Student: Which surface does this minibinder cover on RlmB, the bacterial 23S rRNA (guanosine(2251)-2'-O)-methyltransferase?

The target is: MREIAEAFWIYGVNPVREALRSSVPVKKVVLAQERSKALRELVELASQRGIKVEFRTKGELSNLFSGVPHQGVSALIERFHYWDPLDLLNREGDPLLLILDQIQDPRNLGALLRTAEGLGFWGVIVPKRRSAKIGGTVAKASAGALFHIPIARVSNLSQTIRLLKEKGIKVIGGEAKAQKRVFEADLRGPIALVIGGEEEGIRPLVQRNCDLIVSIPLKGKINSLNASVAGAILMYEIIRQRNQILT

The starting binder is: SEEEEAAAEEAEIIEFESFAAKVFPKMLLESLQSFLSWLKKILASGKVKASIVRDYIRKAKKAIKKKKKELQ

Backbone model:
């Protein structure tokens, strides 16, 4: 049985639409917009799935969700399932995974999920501790990709990496100071990419379990990138090298 | 012009009738009841043209009656 996240609210038209388009259980949708095309679409999607829709005034919604930019649209997610990490491999082809070590800013987590989902990654692995919590901010930052890409939550990233390597998956870490540049590495075949947090990068024990550490070559005076930006560049270089494998 | 406003209002009403016909049969009874309650508040607020809101109220009441009958 898969682990279930604590219940959380999501906000905004795009995250709610994507949740309703997914198989993720939605307890209810709350709407406070009078006559928008988005409102009609969301009611139809929710109704097709037998999901309760509550209609509130804008004043009522503001009282319920004080200080949140809800756009007159919210939904309650009660049973968001995490995957077992090895179940991410139950597909034909060469696995393509993202592993996040200490990504604690929900906006960075959301952006990384959005990029991974858009580029066709099979899943994302996060640690139970020192990770941004799944919630409305991550849903919004991911534009709803949170509801379309499998996410595994693990207690020990190093142990998980060793298991992936036993399954024939090459594990690549991204670090600004690595001597090997990403375009010099062979990134074809089964791959898992590890991205660390901006302040500490990849933790030493996690880094030691990687098969290879690569860098993005930079020429400017600022010698590092935002974690989600670095992740996007590294993910795309992997995709670029694999383009003959992906159909 | 008055003719352009009348045409826009007719197009708006027609669009809403299509929404009601498509969606009300699919909605849960409690969602329709919430929608009706919300429409009454909108009517009282004066923010939307009353004839449009009253038409929605009539259709929502009809859909609620039909759905209660189906759940017997």
């Amino acid at each position: 049985m898969r682990e279930i996240a604590e219940a959380f609210w999501i906000y905004g038209v795009n995250p709610v639409r994507e949740a309703l388009r997914s198989s993720v259980p939605v307890k209810k949708v709350v709407l406070a917009q009078e006559r928008s095309k988005a409102l009609r679409e969301l009611v139809e999607l929710a109704s097709q799935r037998g999901i309760k829709v509550e209609f509130r005034t804008k004043g009522e919604l503001s009282n319920l969700f004080s200080g949140v930019p809800h756009q007159g649209v919210s939904a309650l997610i009660e049973r968001f399932h995490y995957w077992d990490p090895l179940d991410l491999l139950n597909r034909e082809g060469d696995p393509l995974l993202l592993i996040l070590d200490q990504i604690q800013d929900p906006r960075n987590l959301g952006a990384l999920l959005r990029t991974a989902e858009g580029l066709g990654f099979w899943g994302v692995i996060v640690p139970k501790r020192r990770s941004a919590k799944i919630g409305g901010t991550v849903a919004k930052a991911s534009a709803g990709a949170l509801f379309h890409i499998p996410i595994a939550r693990v207690s020990n990233l190093s142990q998980t990496i060793r298991l992936l390597k036993e399954k024939g998956i090459k594990v690549i870490g991204g670090e600004a100071k690595a001597q090997k540049r990403v375009f010099e590495a062979d990134l074809r075949g089964p791959i898992a990419l590890v991205i660390g947090g901006e302040e500490e990068g990849i933790r030493p024990l996690v880094q030691r379990n990687c098969d290879l550490i690569v860098s993005i070559p930079l020429k400017g005076k600022i010698n590092s990138l935002n974690a989600s930006v670095a992740g996007a560049i590294l993910m795309y270089e992997i995709i670029r090298q694999r383009n003959q494998i992906l159909t | 012009s008055e003719e352009e406003e009348a045409a826009a209002e007719e197009a708006e009403i027609i669009e809403f009738e299509s929404f009601a016909a498509k969606v009300f049969p699919k909605m849960l009874l409690e969602s329709l009841q919430s929608f009706l309650s919300w429409l009454k508040k909108i009517l009282a607020s004066g923010k939307v043209k009353a004839s449009i809101v009253r038409d929605y109220i009539r259709k929502a009441k009809k859909a609620i009656k039909k759905k209660k009958k189906e759940l017997q």

Tutor: Two binder helices and their connecting loop cover a target helix carrying R40, V43 and E44, a strand running from V53 to R56, and nearby loops. All structures and binding changes here are computed predictions rather than experimental observations. Each variant is built on and compared with the reference, the best design so far.

Student: What does A20->M do in the binder's first helix?

Tutor: It is predicted to be strongly beneficial. Alanine makes no lasting target contact, whereas methionine reaches the target's R40, V43 and F55, probably filling a largely hydrophobic gap between helix and strand. This variant becomes the reference.

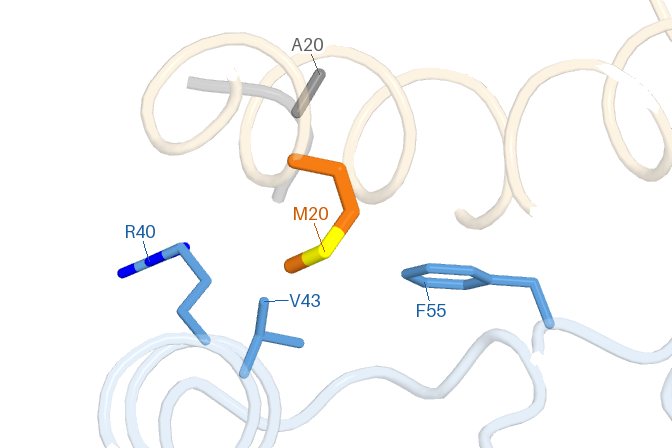
A20->M by target R40, V43 and F55, with the old binder overlaid on the new pose (old side chain gray, new orange, target blue). Here and below, any dashes link polar atoms that lie close in one sampled model; the text follows the consensus of the predictions, so the two can differ.

Student: And S31->I, in the second helix?

Tutor: The prediction is strongly deleterious. Serine hydrogen-bonds to the backbone of target V53. Isoleucine adds bulk and lacks the hydroxyl, and no reliable binding arrangement emerges.

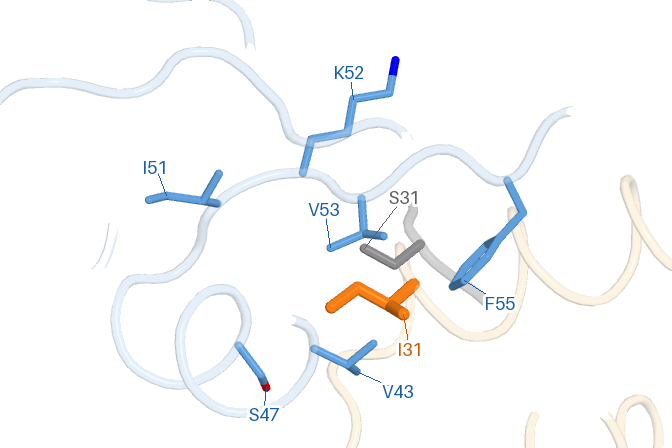
S31->I with target V53 and its surroundings.

Student: What about K26->N, in the first helix?

Tutor: That swap is predicted to be deleterious. Lysine forms a salt bridge with target E44 and a backbone hydrogen bond to target S47. The shorter, uncharged asparagine loses both and only grazes S47.

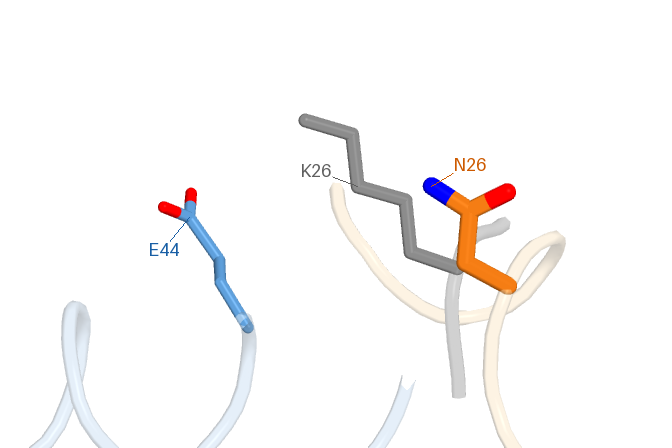
K26->N beside target E44.

Student: How does F35->L fare in the second helix?

Tutor: A strongly deleterious effect is predicted. Both side chains rest against target F55, but leucine may replace the aromatic ring poorly. Binder I13, M20 and K26 also lose contacts, suggesting a wider shift.

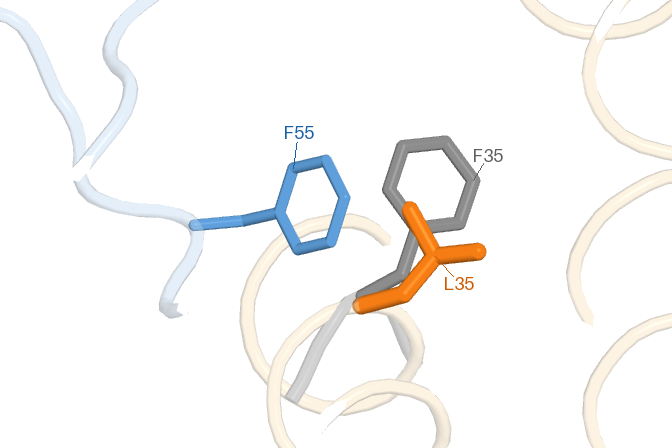
F35->L beside target F55.

Student: And its neighbor, S34->A?

Tutor: It is predicted to be deleterious. Alanine touches target F55 but cannot make serine's hydrogen bond to that residue's backbone. The salt bridge from binder K41 to target E60 also disappears.

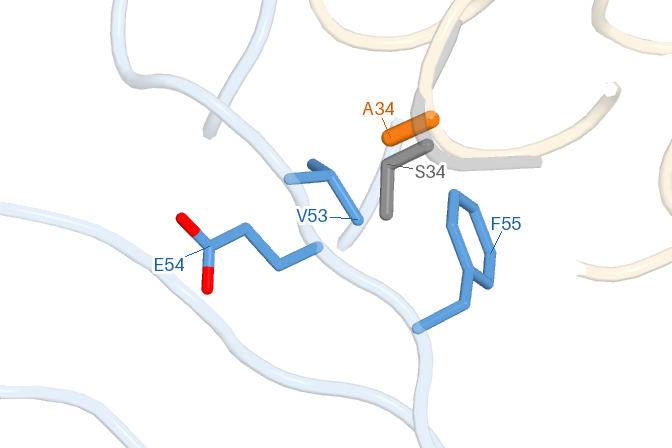
S34->A along target V53, E54 and F55.

Student: What happens with F35->V?

Tutor: This comes out as strongly deleterious in the prediction. Valine still meets target F55, but binder I13 and F16 lose contact with target Q33. As with leucine, a smaller hydrophobic group seems unable to seat the binder as phenylalanine does.

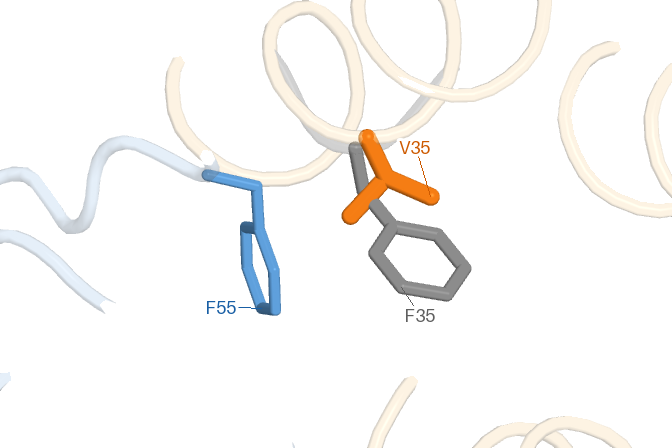
F35->V next to target F55.

Student: And S34->W?

Tutor: The expected effect is deleterious. Tryptophan spreads over the target's E54, F55 and R56 but gives up the backbone hydrogen bond. Small and large replacements both lose that bond, so it probably matters more than added surface.

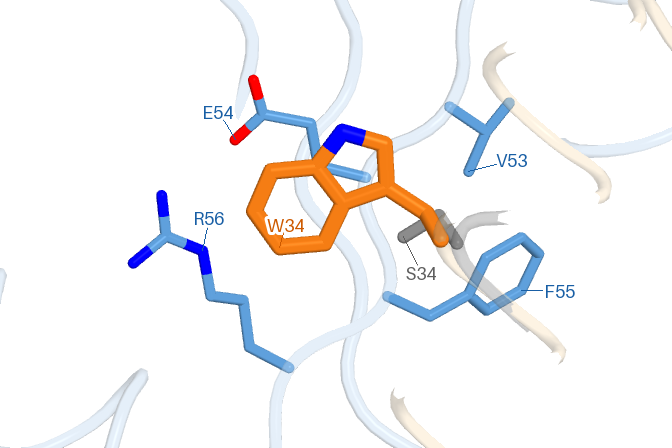
S34->W along target V53 to R56.

Student: What does S31->D do?

Tutor: It is predicted to be strongly deleterious, leaving the binder without a dependable placement. Aspartate is polar, but normally cannot donate a hydrogen bond as serine may to the backbone of target V53, and burying its charge could be costly.

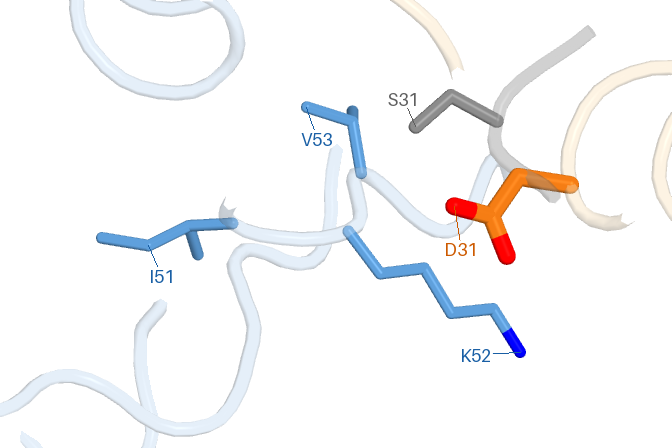
S31->D overlaid on the earlier design's pose, near target I51, K52 and V53.

Student: How about M27->S, in the connecting loop?

Tutor: The modelled outcome is strongly deleterious. Methionine lies against the target's V43 and F55, and small, polar serine presumably leaves that patch uncovered. The variant's pose is too uncertain to describe new contacts.

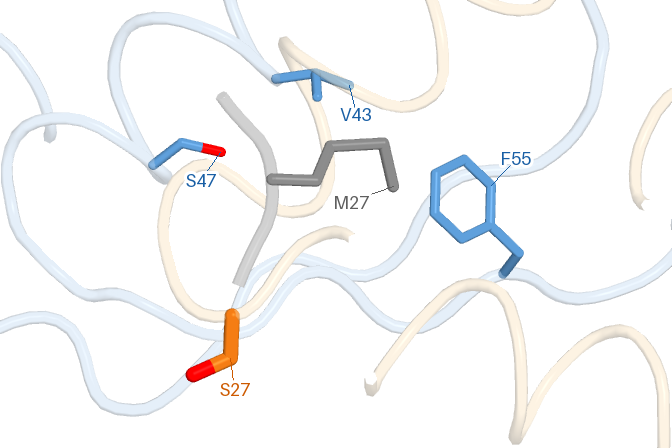
M27->S overlaid on the earlier design's pose, near target V43, S47 and F55.

Student: And L28->P, in the same loop?

Tutor: Proline is predicted to be strongly deleterious. Leucine touches the target's G50 and I51, while proline keeps only G50. Its rigid ring may also reshape the binder's turn.

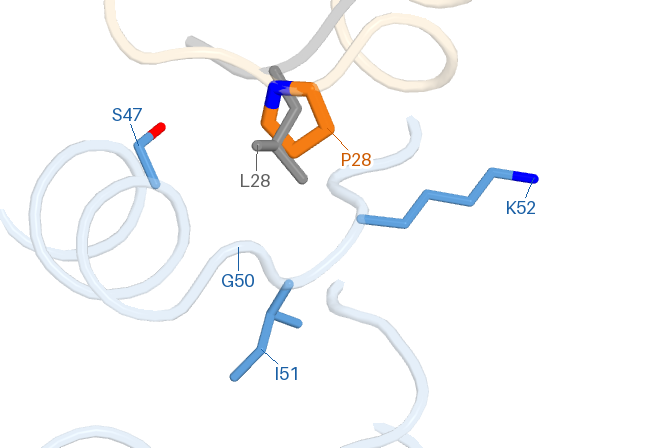
L28->P near target S47, G50, I51 and K52.

Student: What about L28->W?

Tutor: That too is predicted to be strongly deleterious. No trustworthy pose replaces leucine's fit against target G50 and I51. Together with proline, this suggests that the site is selective about shape.

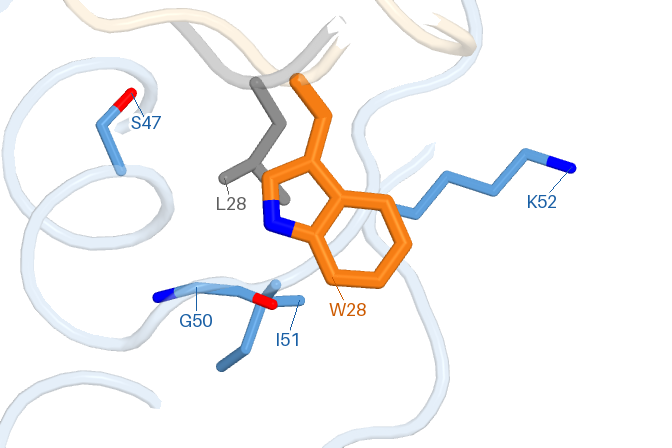
L28->W near target S47, G50, I51 and K52.

Student: How does K26->R compare with the reference?

Tutor: It is predicted to be deleterious. Arginine keeps the salt bridge with target E44 but, like asparagine, loses the backbone hydrogen bond to target S47. Positive charge alone appears insufficient, though contacts also shift elsewhere along the binder's helix.

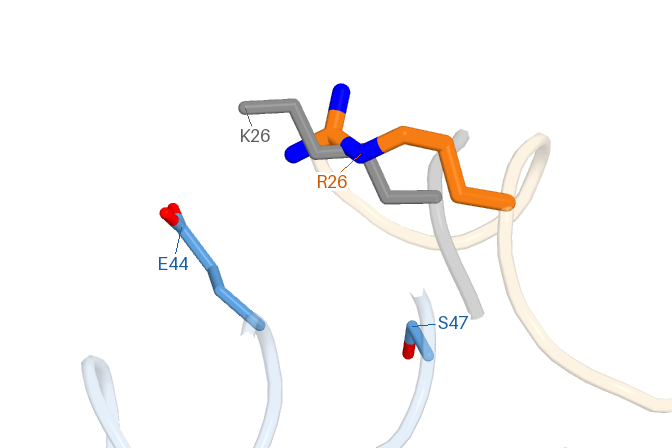
K26->R beside target E44 and S47.

Student: And I13->L, in the first helix?

Tutor: The computed effect is strongly deleterious. Isoleucine leans on target Q33, whereas leucine finds no stable partner, and binder E12 loses its salt bridge with target K58. The different branching may shift the helix, but the contacts hardly explain so large an effect.

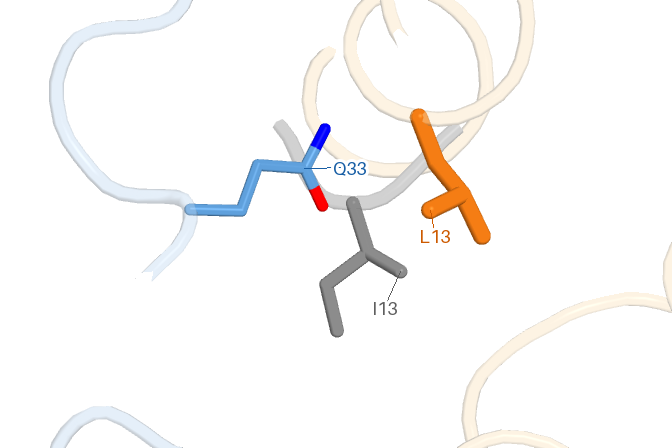
I13->L beside target Q33.

Student: What comes of S31->V?

Tutor: Valine is predicted to be strongly deleterious, with no convincing bound structure. Like isoleucine and aspartate, it is larger than serine and lacks a hydroxyl, so the close approach to target V53 probably needs both smallness and that hydrogen bond.

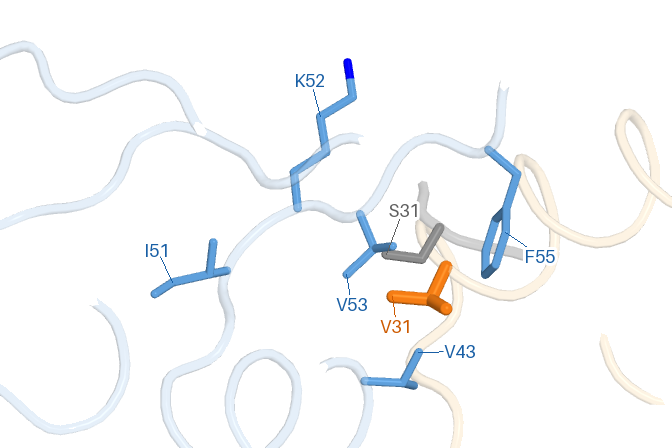
S31->V with target V53 and nearby residues.

Student: And F19->E, in the first helix?

Tutor: This swap is predicted to be beneficial. Phenylalanine only rests against target R40. Glutamate keeps that contact, adds a salt bridge to it and reaches target S36 and K37, so an acid appears to suit this basic patch better. Binder W38 also gains a hydrogen bond to the backbone of target R56. The reference now carries A20->M/F19->E.

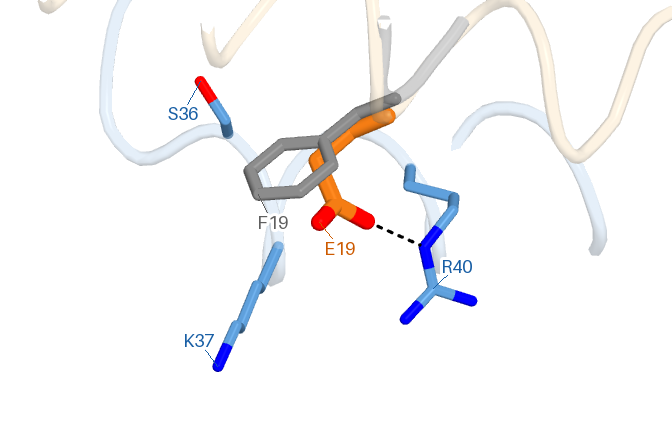
F19->E beside target S36, K37 and R40.

Student: What does I13->F do?

Tutor: It is predicted to be neutral, so the reference keeps isoleucine. Phenylalanine only brushes target Q33, where isoleucine sits more closely. The contacts do not explain why it is tolerated when leucine, on the earlier reference, is not.

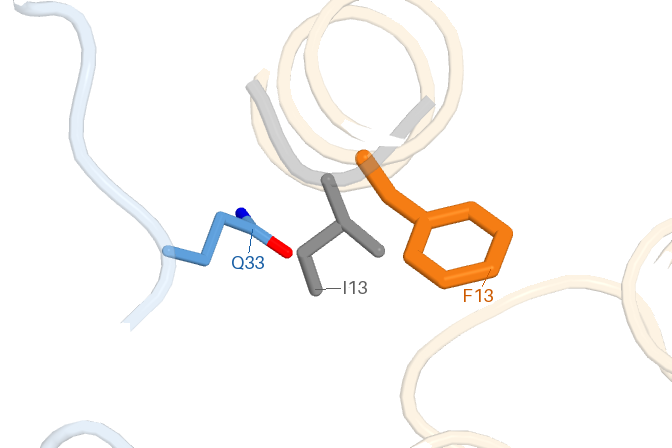
I13->F beside target Q33.

Student: How about W38->H, in the second helix?

Tutor: A deleterious change is predicted. Tryptophan spans the target's Q33, F55, R56 and T57 and hydrogen-bonds to the R56 backbone. Histidine retains only the F55 contact, presumably because its smaller ring lacks the reach.

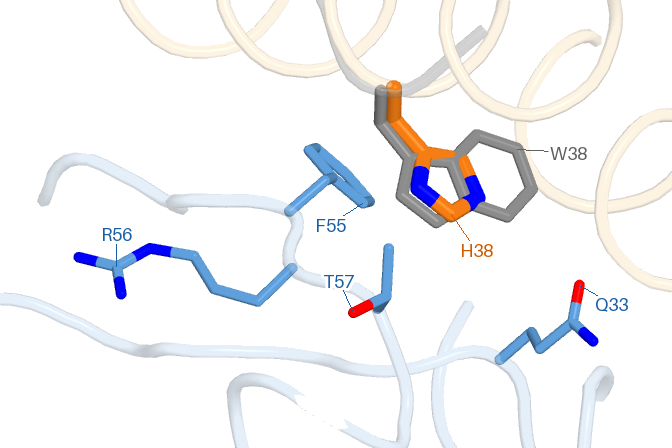
W38->H among target Q33, F55, R56 and T57.

Student: And V48->A, in a later binder loop?

Tutor: The prediction is neutral, and valine stays. Neither side chain holds a contact with the target, which likely explains the indifference.

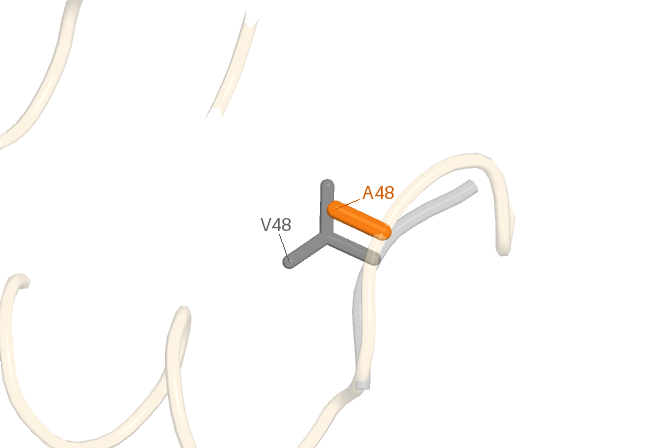
V48->A, with no target residue near enough to draw.

Student: Which design is best overall?

Tutor: The one carrying A20->M/F19->E, a pair predicted to be strongly beneficial relative to the start, with a confidently modelled interface.

Its sequence is: SEEEEAAAEEAEIIEFESEMAKVFPKMLLESLQSFLSWLKKILASGKVKASIVRDYIRKAKKAIKKKKKELQ

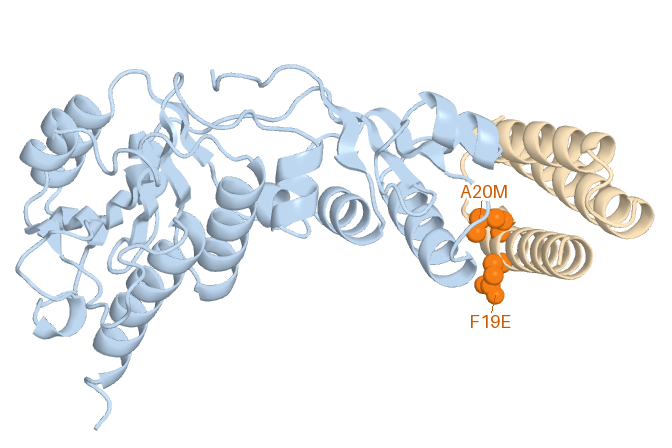
The final complex, with the target pale blue, the binder pale orange and the A20->M/F19->E side chains as orange spheres.

Student: So what does this target want from a binder?

Tutor: The predictions favor a hydrophobic center over the target's V43 and F55, supplied by long methionines at binder positions 20 and 27 and an aromatic ring at 35. On either side, they favor leucine at 28 against the target's loop and a broad tryptophan at 38. Along the target's strand they prefer serines at binder 31 and 34, hydrogen-bonded to its backbone. At the rim they favor complementary charges, with binder E19 facing target R40 and binder K26 facing target E44.

They argue against shrinking the central side chains, giving up either serine's hydroxyl, or putting proline or tryptophan at binder 28. Even conservative swaps such as I13->L and K26->R are predicted to be deleterious, so shape seems to matter here alongside chemical class.